Student: The target is a DUF7344 domain-containing protein from Halobacteria: MIPVGTDRSVVSESRLDAALSLVADRQRRRVIRRLRTDSDGETTFEELVDDLHDADATESLPADTDREGLEIRLIHSHLPKLADHGLIEHRRDEGVIRYRPDERVEAVLDALPTEHEPTPYGT

The starting design is a 93-residue minibinder: SSRREALEERVEEIERMIREKGIPDVESFIRYFKRRNPDVSDDDLVGLKFFLIAYNGGVRDEAAIERILEILRRFGAERAVEAAEQFKRIMFQ

Modelled complex:
């Protein structure tokens, strides 16, 4: 029915679906939003952890406030997934993370209100 | 047309499951749904996935849902728009 090869929808659909998969996780949305706020487009792993950990404490979120648990999830889940989709470059030897904006991820993320992420009423 | 009707029935089933059980993991739910509904296209599933992520996050505002539809249209996901419109209709009656 639809022509095949590299036709219009295969790549676009895959990229939009990938963007949704990146933003489906609440903690990963927080990571992406934090990376977006860096004016230089670069941050260090330690700065990212510090900022995310401090934000959890400030917002009194029930999320994992354990710094070690946050580090483990960033190293083993969130950062690899973001890198695999090209949203970041992670120079592990230097501890540097460079953010690479993607129009689909930006658009999808902006459609999700910030409060649904922290659920201001918590419990 | 028959695709639209079949999708509408599937969206209604999804709404009932959300109302009764909630959706703790959108990705797992989508995999389960696709297995049960092999005729549903990936385009249709994109719109549903977007809606479920928003709904799971507590979004109930119609304006925010219309923004989801706008994004789907902007990126050329026209079948996903149809699915998302059916979900919106069912959820905001």
């Amino acid at each position: 029915m639809i022509p095949v090869g590299t036709d219009r929808s295969v790549v676009s659909e895959s990229r939009l679906d990938a963007a949704l998969s990146l933003v489906a996780d609440r903690q990963r949305r927080r990571v992406i939003r934090r990376l977006r706020t860096d004016s230089d487009g670069e941050t260090t792993f330690e700065e990212l952890v510090d900022d995310l950990h401090d934000a959890d404490a400030t917002e009194s979120l029930p999320a994992d406030t354990d710094r070690e648990g946050l580090e483990i999830r960033l190293i083993h889940s969130h950062l690899p997934k973001l890198a695999d989709h090209g949203l970041i470059e992670h120079r592990r030897d230097e501890g540097v993370i460079r953010y690479r904006p993607d129009e689909r991820v930006e658009a999808v993320l902006d459609a999700l209100p910030t409060e649904h992420e922290p659920t201001p009423y918590g419990t | 047309s028959s695709r639209r009707e079949a999708l509408e029935e599937r969206v209604e089933e999804i709404e009932r499951m959300i109302r009764e059980k909630g959706i703790p993991d959108v990705e797992s739910f989508i995999r389960y749904f696709k297995r049960r509904n092999p005729d549903v296209s990936d385009d249709d599933l994109v719109g549903l996935k977007f809606f479920l992520i928003a709904y799971n996050g507590g979004v109930r505002d119609e304006a925010a849902i219309e923004r989801i539809l706008e994004i789907l249209r902007r990126f050329g996901a026209e079948r996903a728009v149809e699915a998302a419109e059916q979900f919106k209709r069912i959820m905001f009656q």

Where do they meet?

Tutor: Mostly along target helices, where Leu16, Leu20, Ala24, Ala107, Val108 and Ala111 form a nonpolar patch that continues into the loop residues Leu112 and Pro113. The binder covers it with Phe50 and Ile53 from helix 3, Val59 from a loop, and Ile71 and Phe75 from helix 4. Beside the patch lie the target's polar Glu13, Asp17 and Ser21. All the structures and binding effects here, however plausible, are computed rather than measured.

Student: Does a candidate with Ile53 to Met, Val59 to Ile and Arg67 to Lys have better affinity than the starting design?

Tutor: No, its predicted affinity is far poorer. Ile53 originally rests against the target's Leu20, Ala24 and Leu112, and Val59 against its Pro113, while Arg67 in helix 4 has no lasting partner. The candidate cannot be placed reliably, so its new contacts are unknown. Even conservative mutations may spoil a close fit.

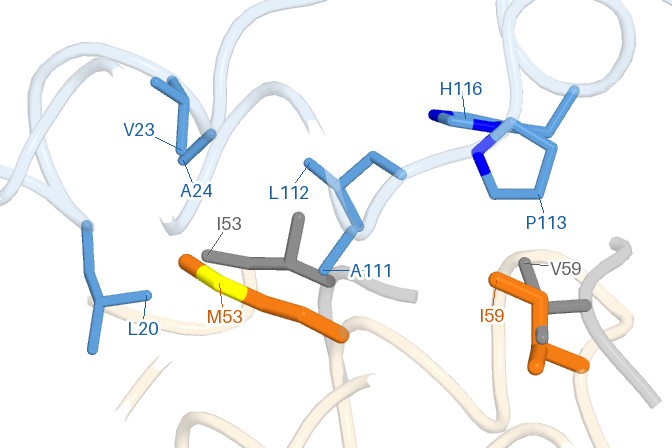
Ile53 to Met and Val59 to Ile on the earlier pose, with old side chains gray, new ones orange, and target residues, including Leu20, Ala24 and Pro113, blue. Only one of the repeated predictions is pictured each time, with dashes for its possible hydrogen bonds; only those that persist from model to model count as bonds in the text.

Student: Do Glu27 to Phe, Phe50 to Trp and Arg67 to Val reduce affinity?

Tutor: Yes, predicted affinity falls sharply, and no convincing complex emerges. Phenylalanine cannot keep the hydrogen bond from Glu27, in helix 2, to the target's Ser21. Tryptophan may be too large where Phe50 meets the target's Leu20, Val108 and Ala111. The mutations' effects cannot be separated.

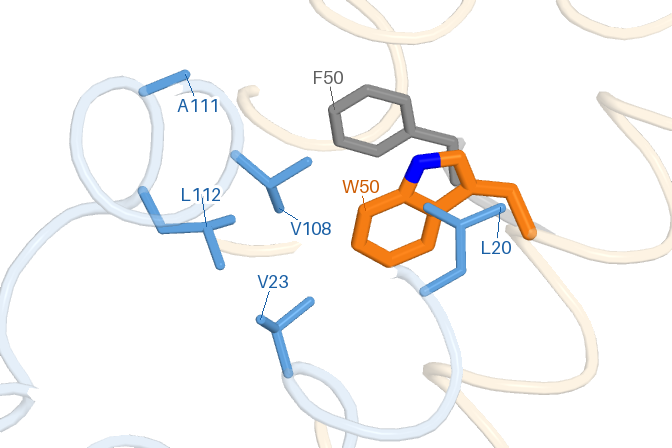
Phe50 to Trp beside target Leu20, Val108, Ala111 and Leu112.

Student: Would Ala77 to Leu alone make a stronger or weaker binder?

Tutor: Much weaker, by prediction. Ala77 sits in a loop and only grazes the target's Leu16. Leucine leaves the binding position uncertain, so perhaps that loop lacks room for it, despite the nonpolar neighbor.

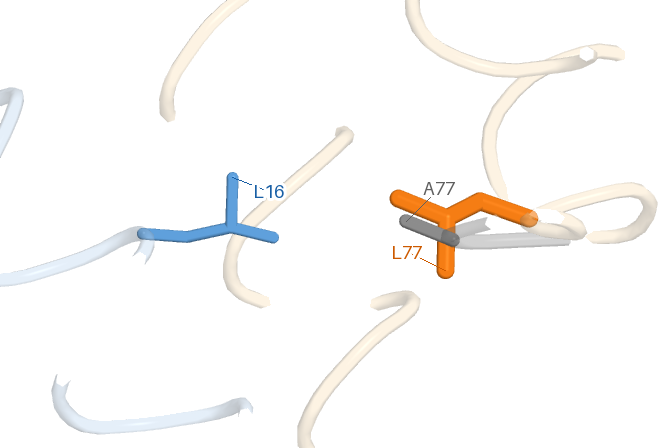
Ala77 to Leu beside target Leu16.

Student: Do Val46 to Gly, Lys49 to Arg and Phe75 to Ser cost anything in binding?

Tutor: Yes, a large loss is predicted, with no dependable bound structure. In the starting design Val46 leans on the target's Asp17, and Lys49 forms a salt bridge to it. Phe75 lies against the target's Leu16, Glu103, Arg104 and Ala107. Serine would cover little of that surface, and glycine could loosen helix 3.

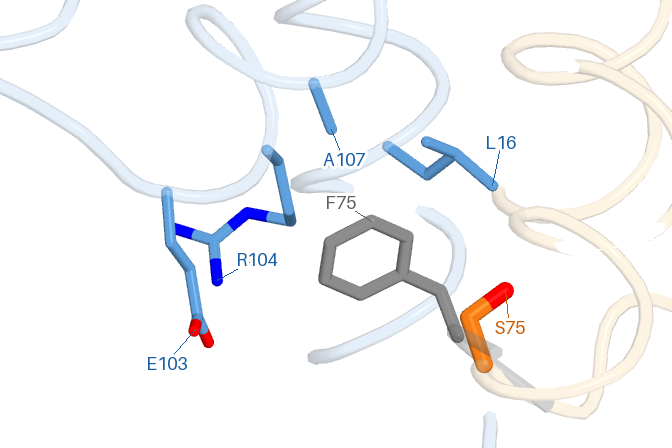
Phe75 to Ser on the earlier pose, with target Leu16, Glu103, Arg104 and Ala107.

Student: True or false: Val46 to Asn, Gly57 to His and Phe75 to Glu would sacrifice some binding.

Tutor: True, modelled binding drops steeply, and the placement becomes unclear. Gly57 has no regular contact to lose, but Val46 and Phe75 both trade nonpolar surface for polar groups. Glutamate could also be repelled by the target's Glu103.

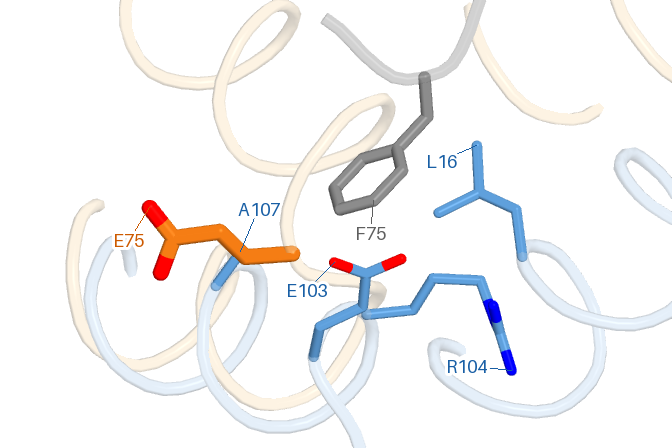
Phe75 to Glu on the earlier pose, with target Leu16, Glu103, Arg104 and Ala107.

Student: Do Glu27 to Gln, Ile53 to Phe and Arg67 to Met improve affinity?

Tutor: No, computed affinity is much poorer, and there is no trustworthy arrangement to inspect. Glutamine could in principle still hydrogen-bond to the target's Ser21. A rigid ring replacing Ile53 might crowd the target's Leu20 and Ala24, though that mutation is not isolated.

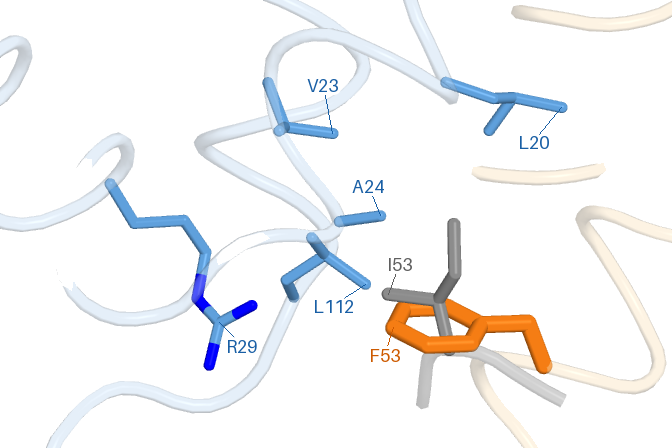
Ile53 to Phe beside target Leu20, Ala24 and Leu112.

Student: Do Ala54 to Met, Ile71 to Val and Leu72 to Trp lower affinity?

Tutor: Yes, it is predicted to fall a long way, with no settled binding position. Ala54 only brushes the target's Leu112, and Leu72 its Leu16, while Ile71 sits on its Ala107. Enlarging two residues that hardly reach the target may disturb the packing of the binder's own helices.

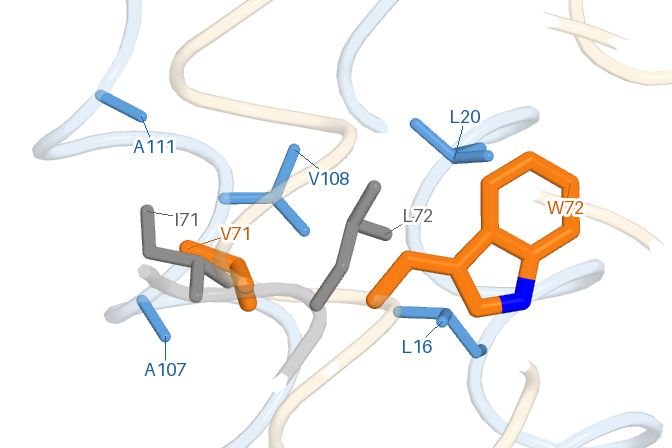
Ile71 to Val and Leu72 to Trp near target Leu16, Leu20 and Ala107.

Student: With Lys49 to Leu, Val59 to Glu and Ile71 to Ala, is the binder stronger or weaker?

Tutor: Far weaker in the prediction, which gives no reliable complex. Lys49 pairs with the target's Asp17, hydrogen-bonds to its Ser21 and lies along its Leu20, and leucine could offer only the nonpolar part of that. The other mutations put a charge by the target's Pro113 and shrink the cover over its Ala107. Any could contribute.

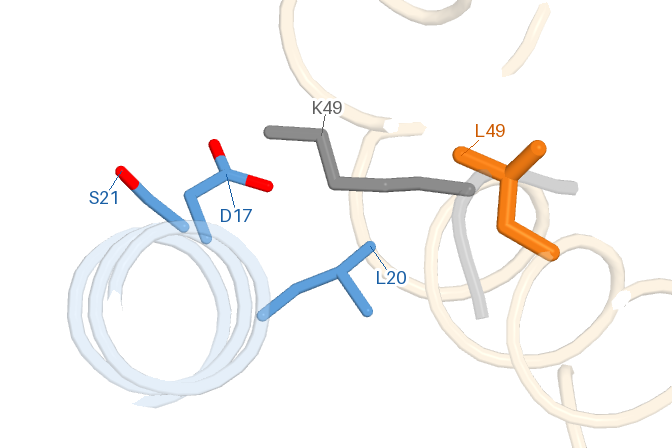
Lys49 to Leu beside target Asp17, Leu20 and Ser21.

Student: Is there a binding cost to Ala54 to Glu, Arg67 to Glu and Ala77 to Met?

Tutor: Yes, a heavy one is expected, and the new contacts cannot be read. Position 54 brings a charge near the target's nonpolar Leu112. Position 77 again grows near its Leu16, which fits the idea that space there is limited.

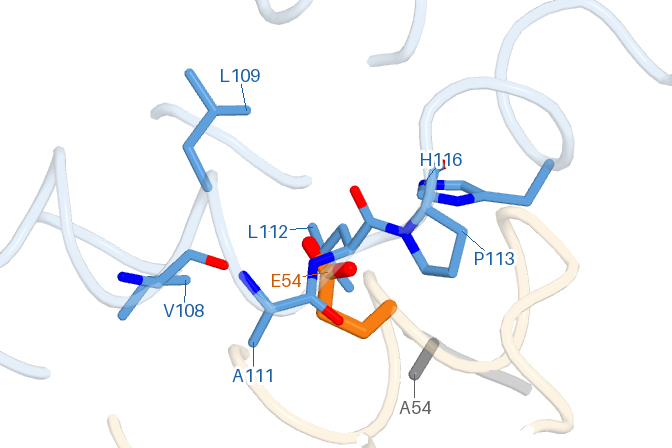
Ala54 to Glu on the earlier pose, near target Val108, Leu112 and Pro113.

Student: True or false: Arg67 to Ala by itself would give up some binding.

Tutor: True, predicted binding declines. Neither side chain holds a steady target contact, yet Phe50 loses the target's Ala111 and Phe75 loses its Leu16. The effect looks indirect, perhaps through how helix 4 sits.

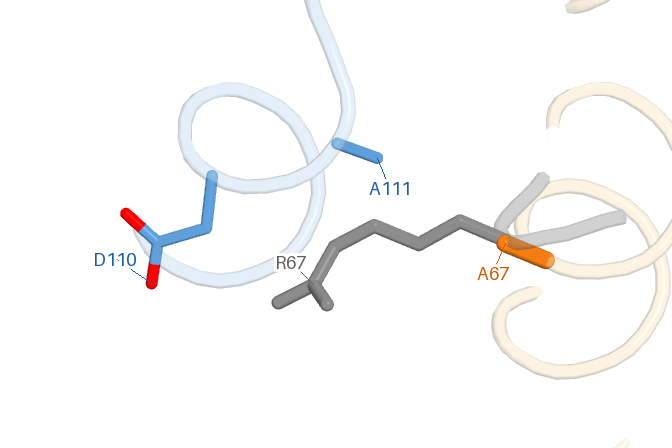
Arg67 to Ala near target Asp110 and Ala111.

Student: Do Gly57 to Met, Arg67 to Ala and Ile71 to Val give better affinity than the starting design?

Tutor: Yes, predicted affinity is better, and this becomes the best design so far. Where glycine had no lasting contact, Met57 reaches from helix 3 to the target's Arg29, Leu112 and Pro113. Val71 keeps the contact with the target's Ala107, and Ala67 skims its Ala111. Flexible methionine extending the covered patch is the likeliest explanation, especially as Arg67 to Ala alone does worse, but no candidate isolates it.

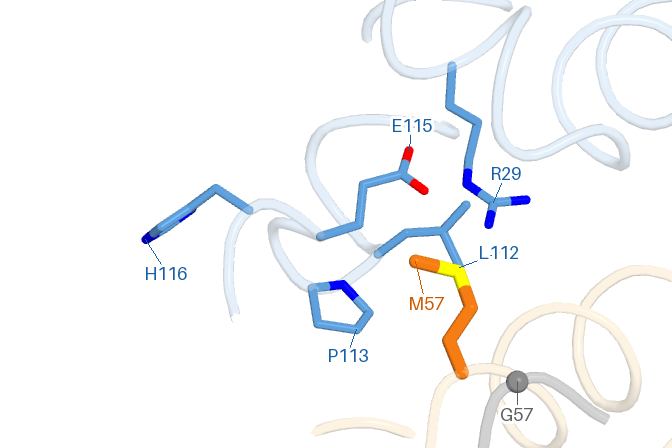
Gly57 to Met beside target Arg29, Leu112 and Pro113.

Student: With those mutations carried forward, does Gly76 to Gln reduce affinity?

Tutor: Yes, modelled affinity decreases. Gly76, in a loop, lightly touches the target's Ser9 and Ser12, while glutamine finds no consistent partner. Glycine may allow a backbone turn that glutamine adopts less easily.

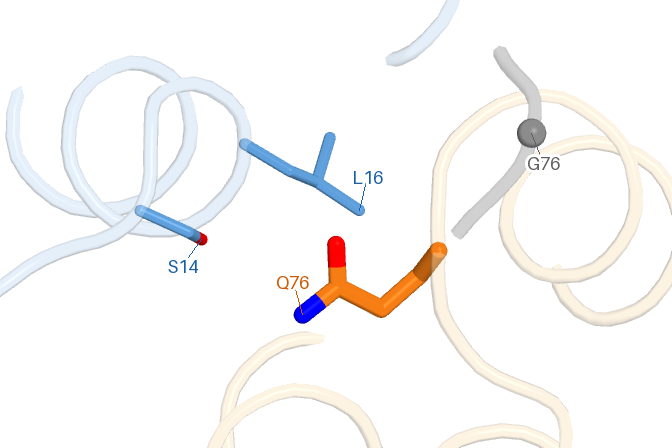
Gly76 to Gln on the new pose, near target Ser14 and Leu16.

Student: Would you call the binder stronger or weaker after Ile53 to Asn?

Tutor: Much weaker, as predicted. Asparagine keeps the target's Leu20 but loses its Ala24 and Leu112. The binder shifts, separating Phe50 from the target's Val108 and bringing Glu27 near the target's like-charged Asp17. A polar amide seems poorly suited to this nonpolar spot.

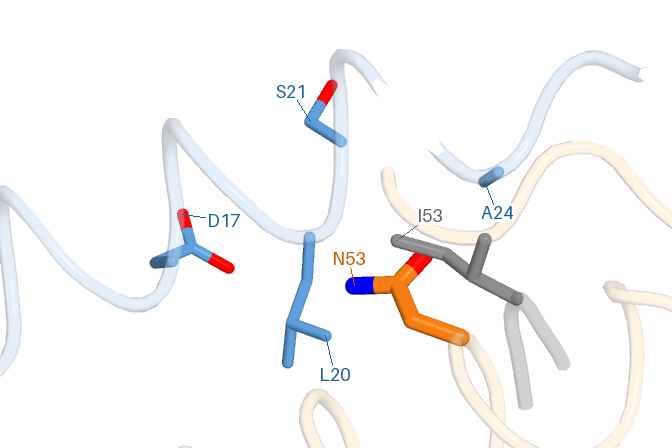
Ile53 to Asn on the new pose, with target Asp17, Leu20, Ser21 and Ala24.

Student: Do Phe50 to Leu, Ile68 to Thr and Val71 to Trp cost us any binding?

Tutor: Yes, the computed loss is large. In the best design so far, Phe50 spans the target's Leu20, Val108 and Leu112, whereas leucine reaches only Leu20. Position 71 moves from the target's Ala107 to its Ala111, and Thr68 gains a hydrogen bond to that residue's backbone. The added contacts apparently cannot make up for the lost packing.

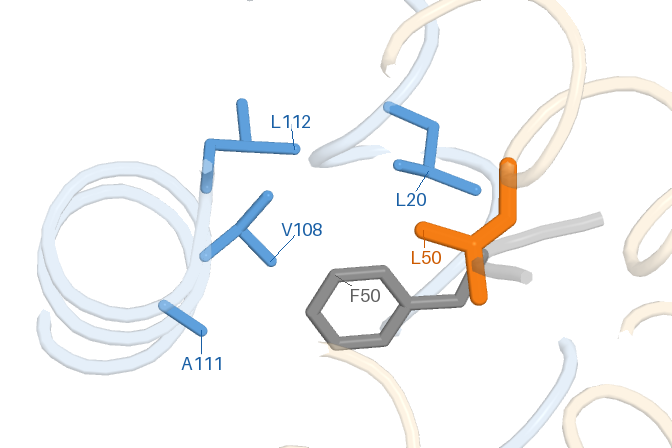
Phe50 to Leu beside target Leu20, Val108, Ala111 and Leu112.

Student: True or false: Asp43 to Glu would cost some binding.

Tutor: False; it gains predicted binding and is kept in the best design so far. Asp43, in helix 3, touches the target's Glu13 with their negative charges close together. Glutamate keeps the contact without that close approach and also reaches the target's Val10. Its extra carbon probably lets the charge move aside. Elsewhere, the binder's Glu78 gains a backbone hydrogen bond to the target's Ser9, and the binder's Ala80 settles against target Glu13.

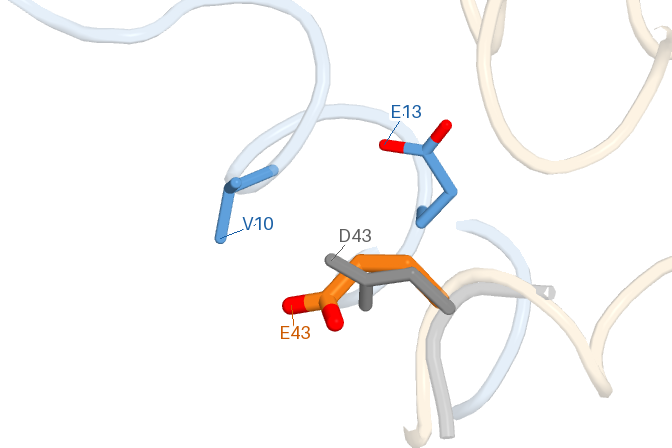
Asp43 to Glu beside target Val10 and Glu13.

Student: Does adding Glu78 to Ala give better affinity than the best design so far?

Tutor: No, expected affinity is poorer. Glu78, in helix 5, makes backbone hydrogen bonds to the target's Ser9 and Glu13. Ala78 keeps neither, and Glu43 loses the target's Val10. Alanine has the same backbone atoms, so the glutamate side chain may help position this segment.

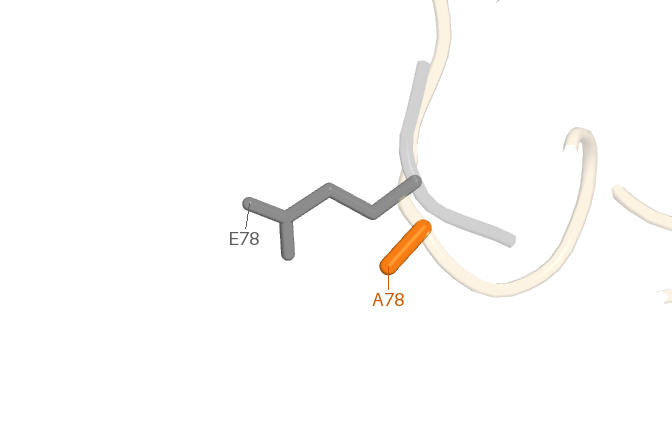
Glu78 to Ala on the new pose, with no target residue close enough to draw.

Student: Does Phe75 to Arg decrease affinity?

Tutor: Yes, greatly, according to the prediction, and no clear binding position remains. Phe75 covers the target's Leu16, Glu103, Arg104 and Ala107, with a backbone hydrogen bond to its Ser12. Arginine might seem a partner for Glu103, but it would also approach the positive Arg104. This site appears to prefer a broad nonpolar side chain, consistent with the serine and glutamate candidates.

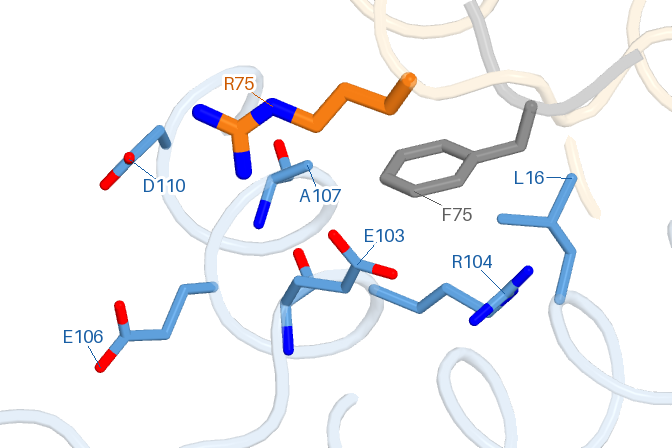
Phe75 to Arg on the earlier pose, with target Leu16, Glu103, Arg104 and Ala107.

Student: Would the binder's Val11 to Ala, Glu62 to Ala and Val81 to Ala make it stronger or weaker?

Tutor: Neither; predicted binding is comparable, and the mutations are not kept. These positions, in helices 1, 4 and 5, have no persistent target contact before or after.

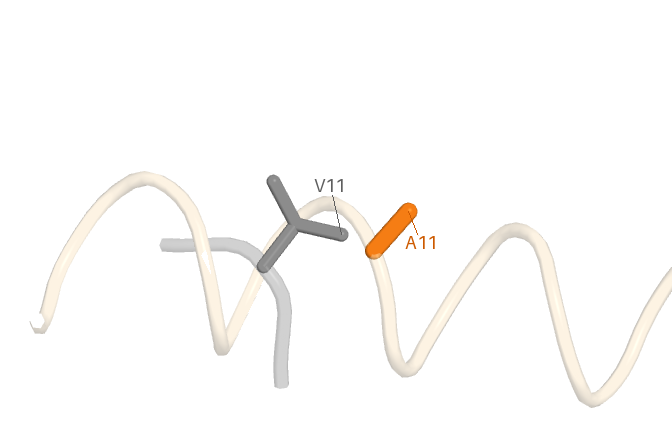
Val11 to Ala in the binder, with no target residue close enough to draw.

Student: Which design is best overall?

Tutor: The one carrying Asp43 to Glu, Gly57 to Met, Arg67 to Ala and Ile71 to Val. It is predicted to bind far better than the start, with a confidently modelled interface: SSRREALEERVEEIERMIREKGIPDVESFIRYFKRRNPDVSDEDLVGLKFFLIAYNMGVRDEAAIEAILEVLRRFGAERAVEAAEQFKRIMFQ

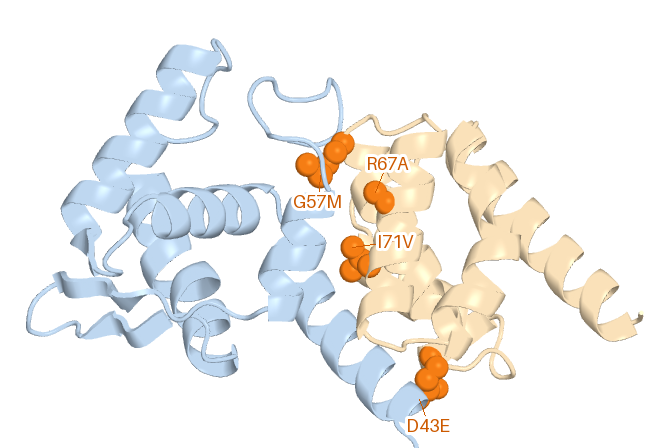
The whole final complex, with the target pale blue, the binder pale orange and side chains that differ from the start as orange spheres.

Student: So what does this target want from a binder?

Tutor: The predictions favor a closely fitted nonpolar center: Phe50 and Ile53 over the target's Leu20 and Leu112, and Phe75 between its Leu16 and Ala107. Around that, they favor modest nonpolar side chains at binder positions 59 and 71, and probably a long, flexible one at 57 reaching the target's Arg29 and Pro113.

On the polar side, they favor Lys49 paired with the target's Asp17, Glu27 bonded to its Ser21, and glutamate over aspartate at binder position 43. The binder's Glu78, Arg79 and Ala80 should stay placed for backbone hydrogen bonds to the target's Glu13.

They argue against polar replacements at binder positions 53 and 75, larger residues at Gly76 and Ala77, and trimming Glu78. Resizing Phe50 or reshaping Ile53 with another nonpolar residue also looks risky, although that evidence comes only from combined mutations.